Tuning a minibinder against a Cro/C1-type protein

An arginine stands at one edge of the binding site on this target, a Cro/C1-type helix-turn-helix DNA-binding protein from Dinghuibacter. It offers a positively charged tip and a long stem that other side chains can lean on. We take a 65-residue minibinder and make changes to the best design so far, called the parent. However plausible they look, the structures and binding effects here are all computed, not measured.

Target sequence: MKKPNYYSLLKTAMENGTVEFVRDIPRVVPITQLTHDMRMNYNTLSKRLLDPSRLTLADLQRLATLLGVDSSELHRKVVRELKGKR

Starting binder: MSEVELFAAILAEMLEEGFSPEDAVEWLREMASPEIQAEVIRELRERYGNYPEAREILEEYRRRQ

Folding the sequences together gives this model.
């Protein structure tokens, strides 16, 4: 069986506020699939999602493409996440 | 939102997105420890127990125990 489309699920969850933070994305999309699709090893991806200021513009564009959203929308969420520290 | 609440909400959304109960349970088992799984299943039953698709997840999880 092919894996389910977790990016459609993630898009919906981010739109409705269930997943508010980029750092929580690996709680929805299995990390092995995410590392493969982002073309990034586990350690690098984990660090960048935990600290989104480390994400490059290329990272954001690739993630936005996977989600099917505009990269500017994703960028605004990252900025909000960085301002709203715990 | 706690990790338990997050996973329960994601499971509920998986059914709206067309995931089978089998795929949803496999996801939960991959993503969470057995202790967290039990807590998520309890949360799903309490908050979403009247939702027919949630009952399918509950039954599938029980069947795999």
């Amino acid at each position: 069986m092919k894996k389910p489309n977790y990016y459609s699920l993630l898009k919906t969850a981010m739109e409705n506020g269930t997943v508010e933070f980029v750092r929580d994305i690996p709680r929805v999309v299995p990390i092995t699939q995410l590392t493969h699709d982002m073309r990034m090893n586990y350690n690098t991806l984990s660090k960048r999602l935990l600290d989104p200021s480390r994400l490059t513009l290329a990272d954001l564009q690739r993630l936005a493409t996977l989600l099917g959203v505009d990269s500017s929308e994703l960028h605004r969420k990252v900025v909000r996440e960085l301002k709203g520290k715990r | 939102m706690s990790e338990v609440e997050l996973f329960a909400a994601i499971l509920a959304e998986m059914l709206e997105e067309g995931f089978s109960p089998e795929d949803a349970v496999e996801w939960l088992r991959e993503m969470a420890s057995p202790e967290i799984q039990a807590e998520v299943i309890r949360e799903l039953r309490e908050r979403y127990g009247n939702y027919p698709e949630a009952r399918e997840i509950l039954e599938e999880y029980r069947r795999r125990q």

At the start, the binder's first helix runs from target Arg27 past Thr18 to Leu9 and Ser8. The following loop covers target Pro4 and Tyr6, and the second helix returns toward target Val28 and Pro30.

The first trial changes Trp27 to Leu and Met31 to Leu in the binder's second helix, which seems to hurt predicted binding badly. In the parent, Trp27 rests on target Tyr6 and hydrogen bonds to the backbone of target Val28, while Met31 covers target Arg27, Val28 and Pro30. The variant cannot be placed reliably. Leucine lacks tryptophan's ring and hydrogen bond donor, a likely cause, though either change could contribute.

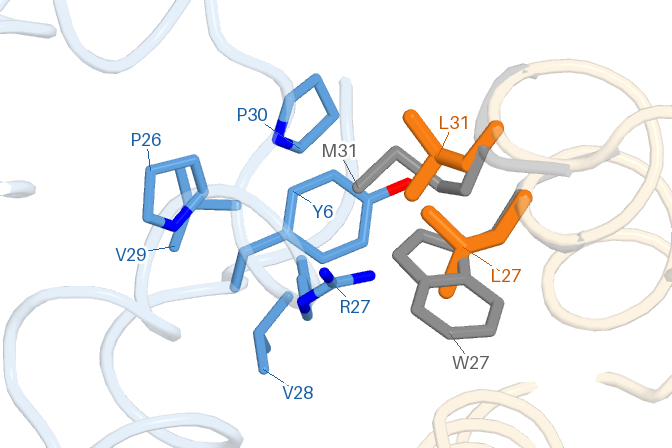
Trp27 to Leu and Met31 to Leu laid onto the parent's pose, with old side chains gray, new ones orange and target residues, including Tyr6 and Val28, blue. Here and below, any dashes link polar atoms that lie close in one sampled model; a bond that most other predictions lack is treated as absent in the text.

Changing Phe7 to Met and Met14 to Leu in the first helix is expected to make binding much weaker. The parent's Phe7 touches target Arg27, and its Met14 touches target Leu9. Both replacements are hydrophobic, yet no dependable complex emerges, so there are no new contacts to explain the loss.

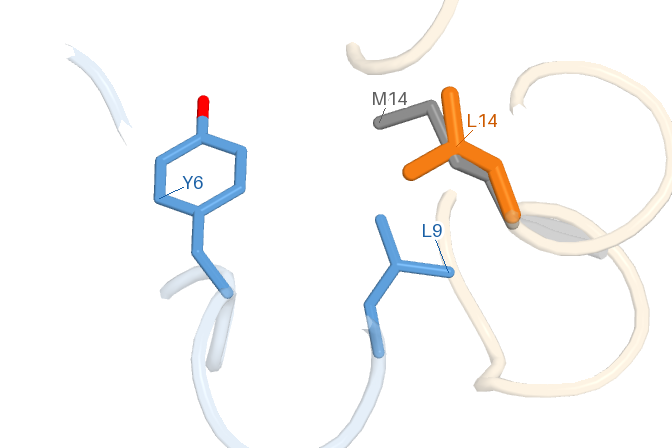
Met14 to Leu beside target Tyr6 and Leu9.

Once Glu17 to Gln and Phe19 to Trp are in the sequence, predicted affinity is higher. Gln17, at the end of the first helix, keeps the hydrogen bonds to target Ser8 and Thr12 and adds one to the Ser8 backbone, perhaps because an amide can donate as well as accept. In the loop, the larger Trp19 still covers target Pro4, Tyr6 and Leu9 and also reaches Asn5. Either change may supply the gain. Elsewhere, binder Leu6 leaves target Thr18 and binder Glu13 loses its hydrogen bond to target Asn16. This variant becomes the parent.

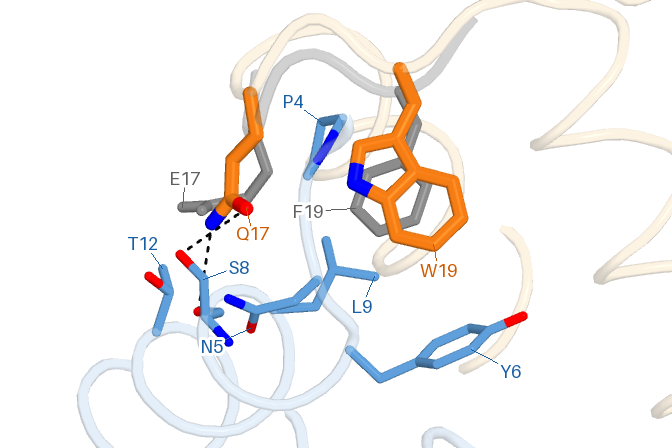
Glu17 to Gln and Phe19 to Trp with target Pro4, Asn5, Tyr6, Ser8, Leu9 and Thr12.

Changing Phe7 to Tyr and Met31 to Ile seems to matter little for modelled binding. Tyr7 leans on target Arg27, which Phe7 only grazes in this parent. Ile31 keeps target Arg27 and Pro30 but gives up Val28 and Val29, while binder Trp27 picks up target Pro30. Gains and losses may cancel, and the parent stays.

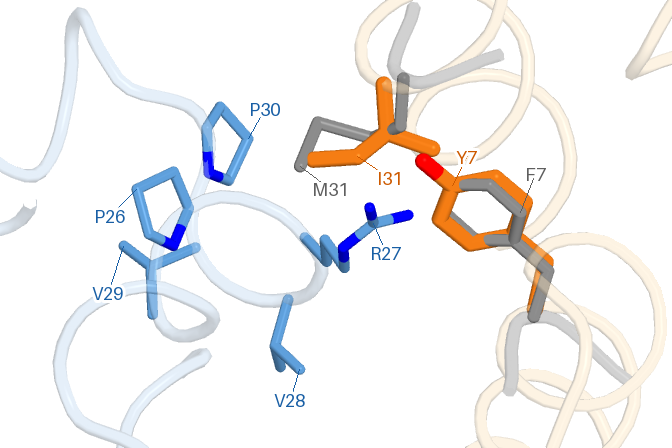
Phe7 to Tyr and Met31 to Ile along target Pro26 through Pro30.

Adding Ala9 to Gln and Glu13 to Asn, both in the first helix, should make binding far weaker, the prediction says. Gln9 settles on target Thr18, which alanine hardly reaches. However, Glu13 lies against target Leu9 and Thr12, whereas the shorter Asn13 only skims that surface, and binder Gln17 loses a hydrogen bond to target Ser8. Looser packing here may be the cost. Neither change is kept.

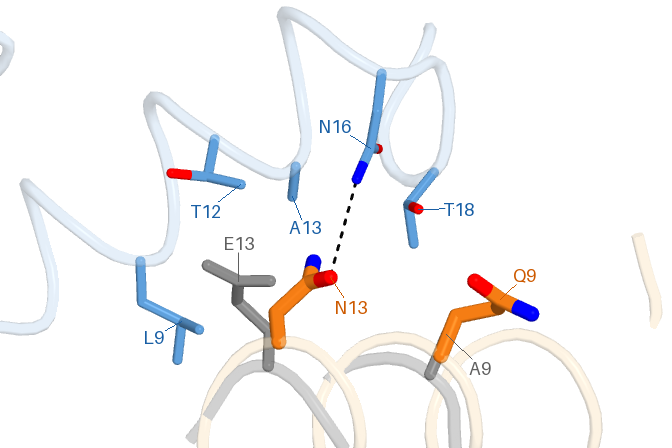
Ala9 to Gln and Glu13 to Asn near target Leu9, Thr12 and Thr18.

With Gly18 to Val and Asp23 to Gln in place, computed affinity is much lower. Neither original residue holds a steady contact with the target in this parent. Val18 makes none either, and Gln23, in the second helix, gains target Pro4, so contacts do not explain the drop. Possibly the loop needs a backbone shape at position 18 that glycine adopts easily and valine resists.

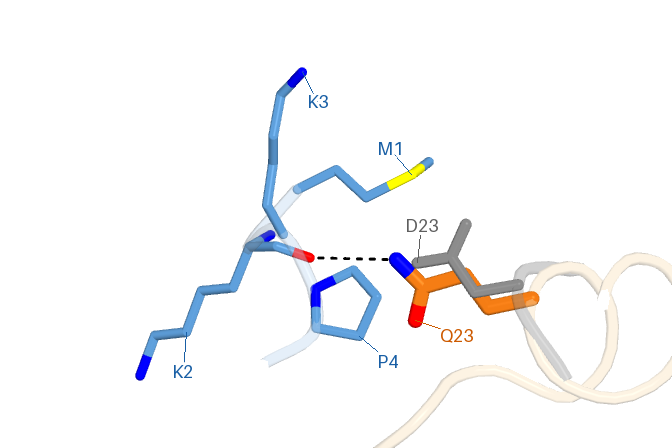
Asp23 to Gln beside target Met1 through Pro4.

Changing Ile10 to Tyr and Gln17 to Val seems to damage predicted binding severely. In the parent, Ile10 sits on target Val28 and Gln17 hydrogen bonds to target Ser8 and Thr12. The variant has no trustworthy placement. Tyrosine may be too bulky for the middle of the interface, and valine's side chain cannot form hydrogen bonds, but this trial cannot separate the two effects.

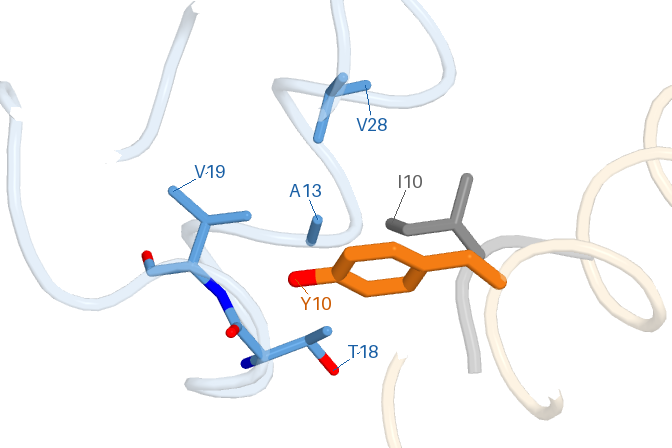
Ile10 to Tyr laid onto the parent's pose, with target Ala13, Thr18, Val19 and Val28.

Introducing Glu13 to Leu and Trp27 to Glu is predicted to weaken binding greatly. Leu13 trades target Leu9 and Thr12 for Ala13 and Thr18. Glu27 touches and hydrogen bonds to target Tyr6, but the bond to the target's Val28 backbone is gone. Binder Gln17 also swaps a bond to target Ser8 for one to the Leu9 backbone, and binder Glu30 leaves target Pro30. Losing tryptophan is a reasonable suspect, as in the first trial.

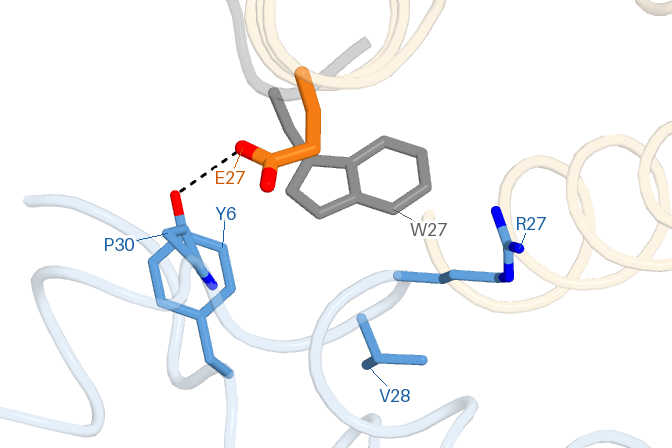
Trp27 to Glu among target Tyr6, Arg27, Val28 and Pro30.

Once Glu3 to Leu and Glu13 to Pro are in the first helix, modelled affinity is lower. Leu3 still touches target Arg27 but cannot keep glutamate's salt bridge to it. Pro13 retains target Thr12 and loses Leu9, while binder Gln17 exchanges packing on target Leu9 for a bond to its backbone. The missing charge pair and proline's tendency to disturb helices could both contribute.

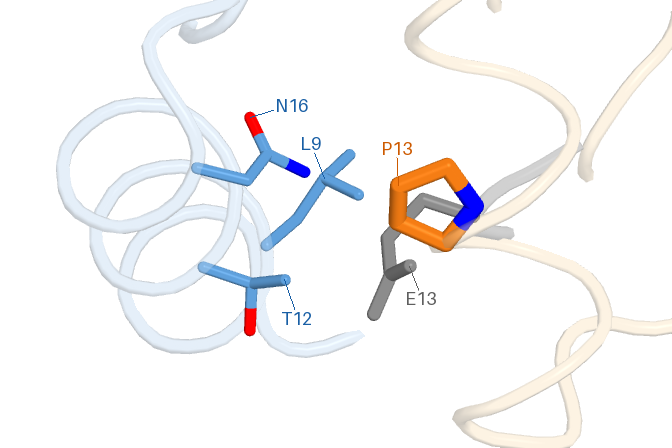
Glu13 to Pro facing target Leu9, Thr12 and Asn16.

Changing Met14 to Val and Trp19 to Tyr seems very harmful to computed binding. Both parent residues touch target Leu9, and Trp19 also spans target Pro4, Asn5 and Tyr6. How the variant would sit is uncertain, but two smaller side chains may leave this patch poorly covered.

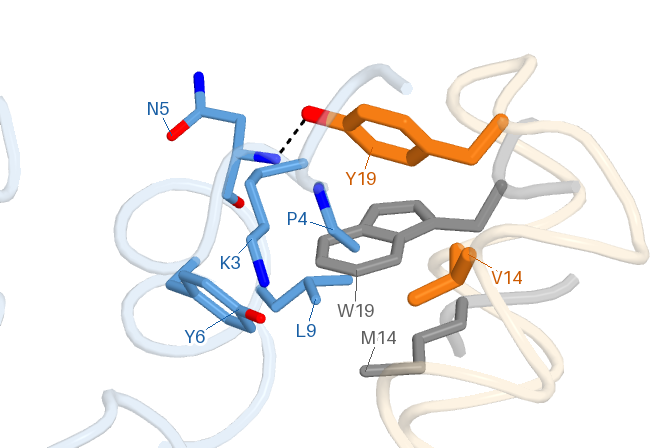
Met14 to Val and Trp19 to Tyr near target Pro4, Tyr6 and Leu9.

Making the single change Glu30 to Asp in the second helix should leave predicted binding about the same. Glu30 rests against target Pro30, while the shorter aspartate makes no lasting contact. That contact therefore appears to be worth little. The parent keeps Glu30.

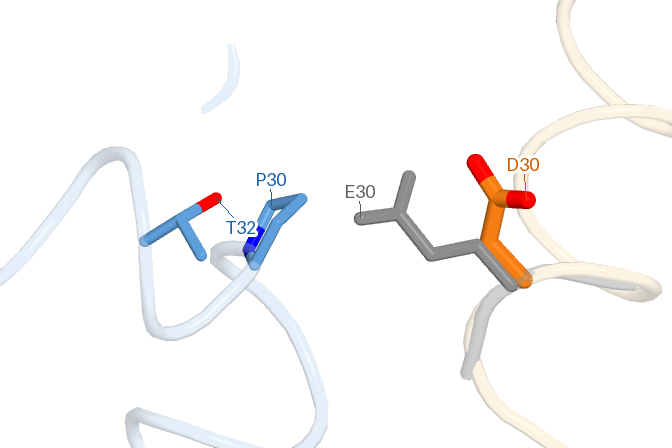
Glu30 to Asp near target Pro30 and Thr32.

With Glu13 to Ile in the sequence, predicted affinity is higher. Isoleucine keeps target Leu9 and Thr12 and adds target Ala13. Binder Leu6 regains target Thr18, although binder Gln17 slips off target Leu9. Because this change comes alone, it earns the credit: a branched hydrocarbon probably suits this largely nonpolar patch better than a charge does. The earlier leucine here came with the loss of Trp27, so it is no fair comparison. Ile13 joins the parent.

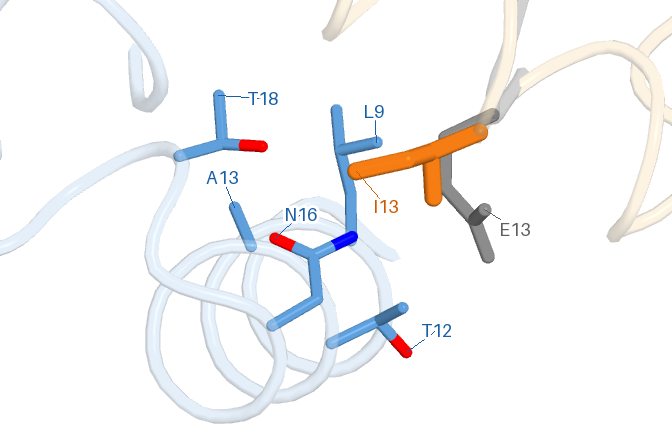
Glu13 to Ile facing target Leu9, Thr12 and Ala13.

Changing Met1 to His and Glu3 to Asp seems to make little difference to modelled binding. At the binder's tip, Met1 only brushes target Thr18, and His1 has no stable partner. Asp3 loses glutamate's packing on target Arg27 but preserves the salt bridge, suggesting that charge matters more than length here. The parent is retained.

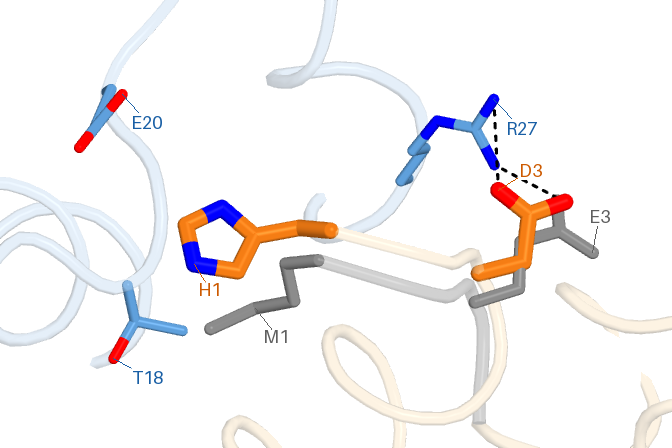
Met1 to His and Glu3 to Asp with target Thr18, Glu20 and Arg27.

Adding Leu6 to Phe and Met31 to Gln is expected to make binding tighter. In the first helix, Phe6 keeps leucine's contacts with target Thr18 and Arg27 and extends to Val19. Gln31 replaces methionine's packing along target Arg27 through Pro30 with hydrogen bonds to the backbone of target Pro26 and Arg27. The broader ring, the amide or both may be responsible, and both pass into the new parent.

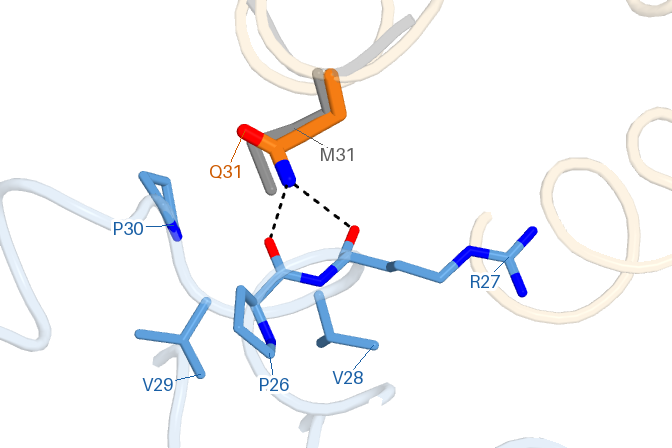
Met31 to Gln alongside target Pro26 through Pro30.

Once Glu30 to Gln is in place, computed affinity is essentially unchanged. Both side chains lie against target Pro30, so the negative charge appears dispensable, much as the length does in the aspartate trial. The change is not carried forward.

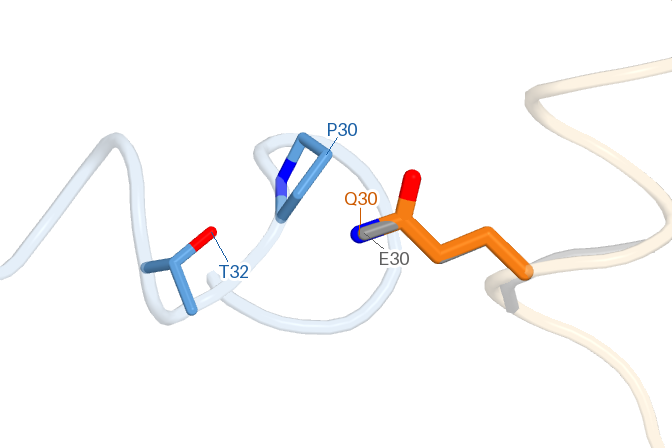
Glu30 to Gln near target Pro30 and Thr32.

Changing Phe6 to Val and Gln31 to Phe seems to hurt predicted binding greatly. Where Phe6 spans target Thr18, Val19 and Arg27, Val6 scarcely reaches Thr18. Phe31 lies on target Pro26, Arg27 and Pro30 without glutamine's hydrogen bonds. Binder Ile10 loses target Val28, and binder Trp27 loses its packing on target Tyr6 and Val28 while gaining a bond to the Arg27 backbone. Together, the changes appear to unsettle the middle of the interface.

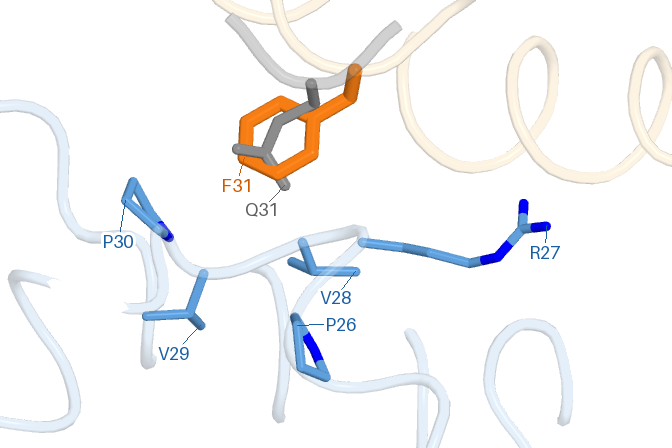
Gln31 to Phe alongside target Pro26 through Pro30.

Introducing Asn50 to Gly should make no real difference to modelled binding. This position lies in a binder loop away from the site, and neither residue engages the target, which fits the outcome. The parent keeps Asn50.

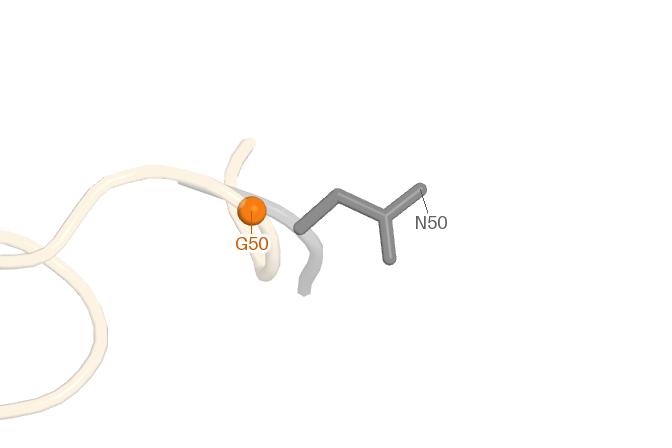
Asn50 to Gly, with no target residue close enough to draw.

With Glu3 to Tyr and Ile10 to Gln in the sequence, predicted affinity is far lower. Tyr3 touches and hydrogen bonds to target Arg27, but the salt bridge is lost. Ile10 fits against target Leu9, Thr18 and Val28, whereas Gln10 makes only glancing contact, and binder Phe6 now reaches target Val28. A polar amide probably suits this hydrophobic spot poorly, though the lost charge may share the blame.

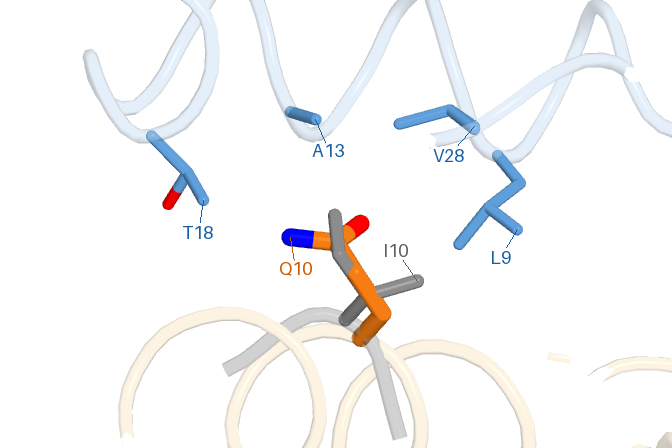
Ile10 to Gln among target Leu9, Ala13, Thr18 and Val28.

The best design overall carries Leu6 to Phe, Glu13 to Ile, Glu17 to Gln, Phe19 to Trp and Met31 to Gln. It is predicted to bind far better than the starting design, and its interface is modelled with confidence.

Final binder: MSEVEFFAAILAIMLEQGWSPEDAVEWLREQASPEIQAEVIRELRERYGNYPEAREILEEYRRRQ

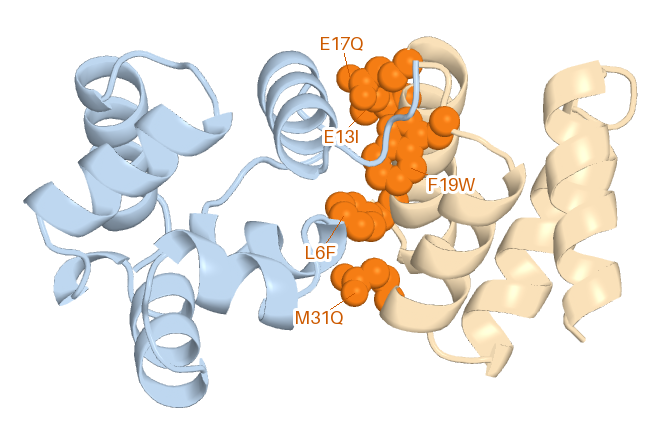
The final complex, with the target pale blue, the binder pale orange and side chains that differ from the start as orange spheres.

Against this target, the predictions favor a hydrophobic middle flanked by aromatic rings. Binder Ile10, Ile13 and Met14 gather around target Leu9, with Ile13 the one improvement shown in isolation. Binder Phe6 covers target Thr18, Val19 and Arg27, binder Trp19 covers target Pro4, Tyr6 and Leu9, and binder Trp27 lies on target Tyr6 and Val28 while bonding to the Val28 backbone. At the edges, they favor polar partners: glutamine at binder position 17 for target Ser8 and Thr12, glutamine at 31 for the backbone of target Pro26 and Arg27, and an acidic residue at 3 for that arginine's charge. Binder position 30 tolerates aspartate or glutamine.

The warnings come from paired changes and are less certain individually. The predictions disfavor replacing binder Trp27, Met14 or Gly18, shrinking the rings at 6 and 19, putting tyrosine or glutamine at 10, putting asparagine or proline at 13, exchanging the glutamines at 17 and 31 for hydrophobic side chains, and leaving target Arg27 without its acidic partner.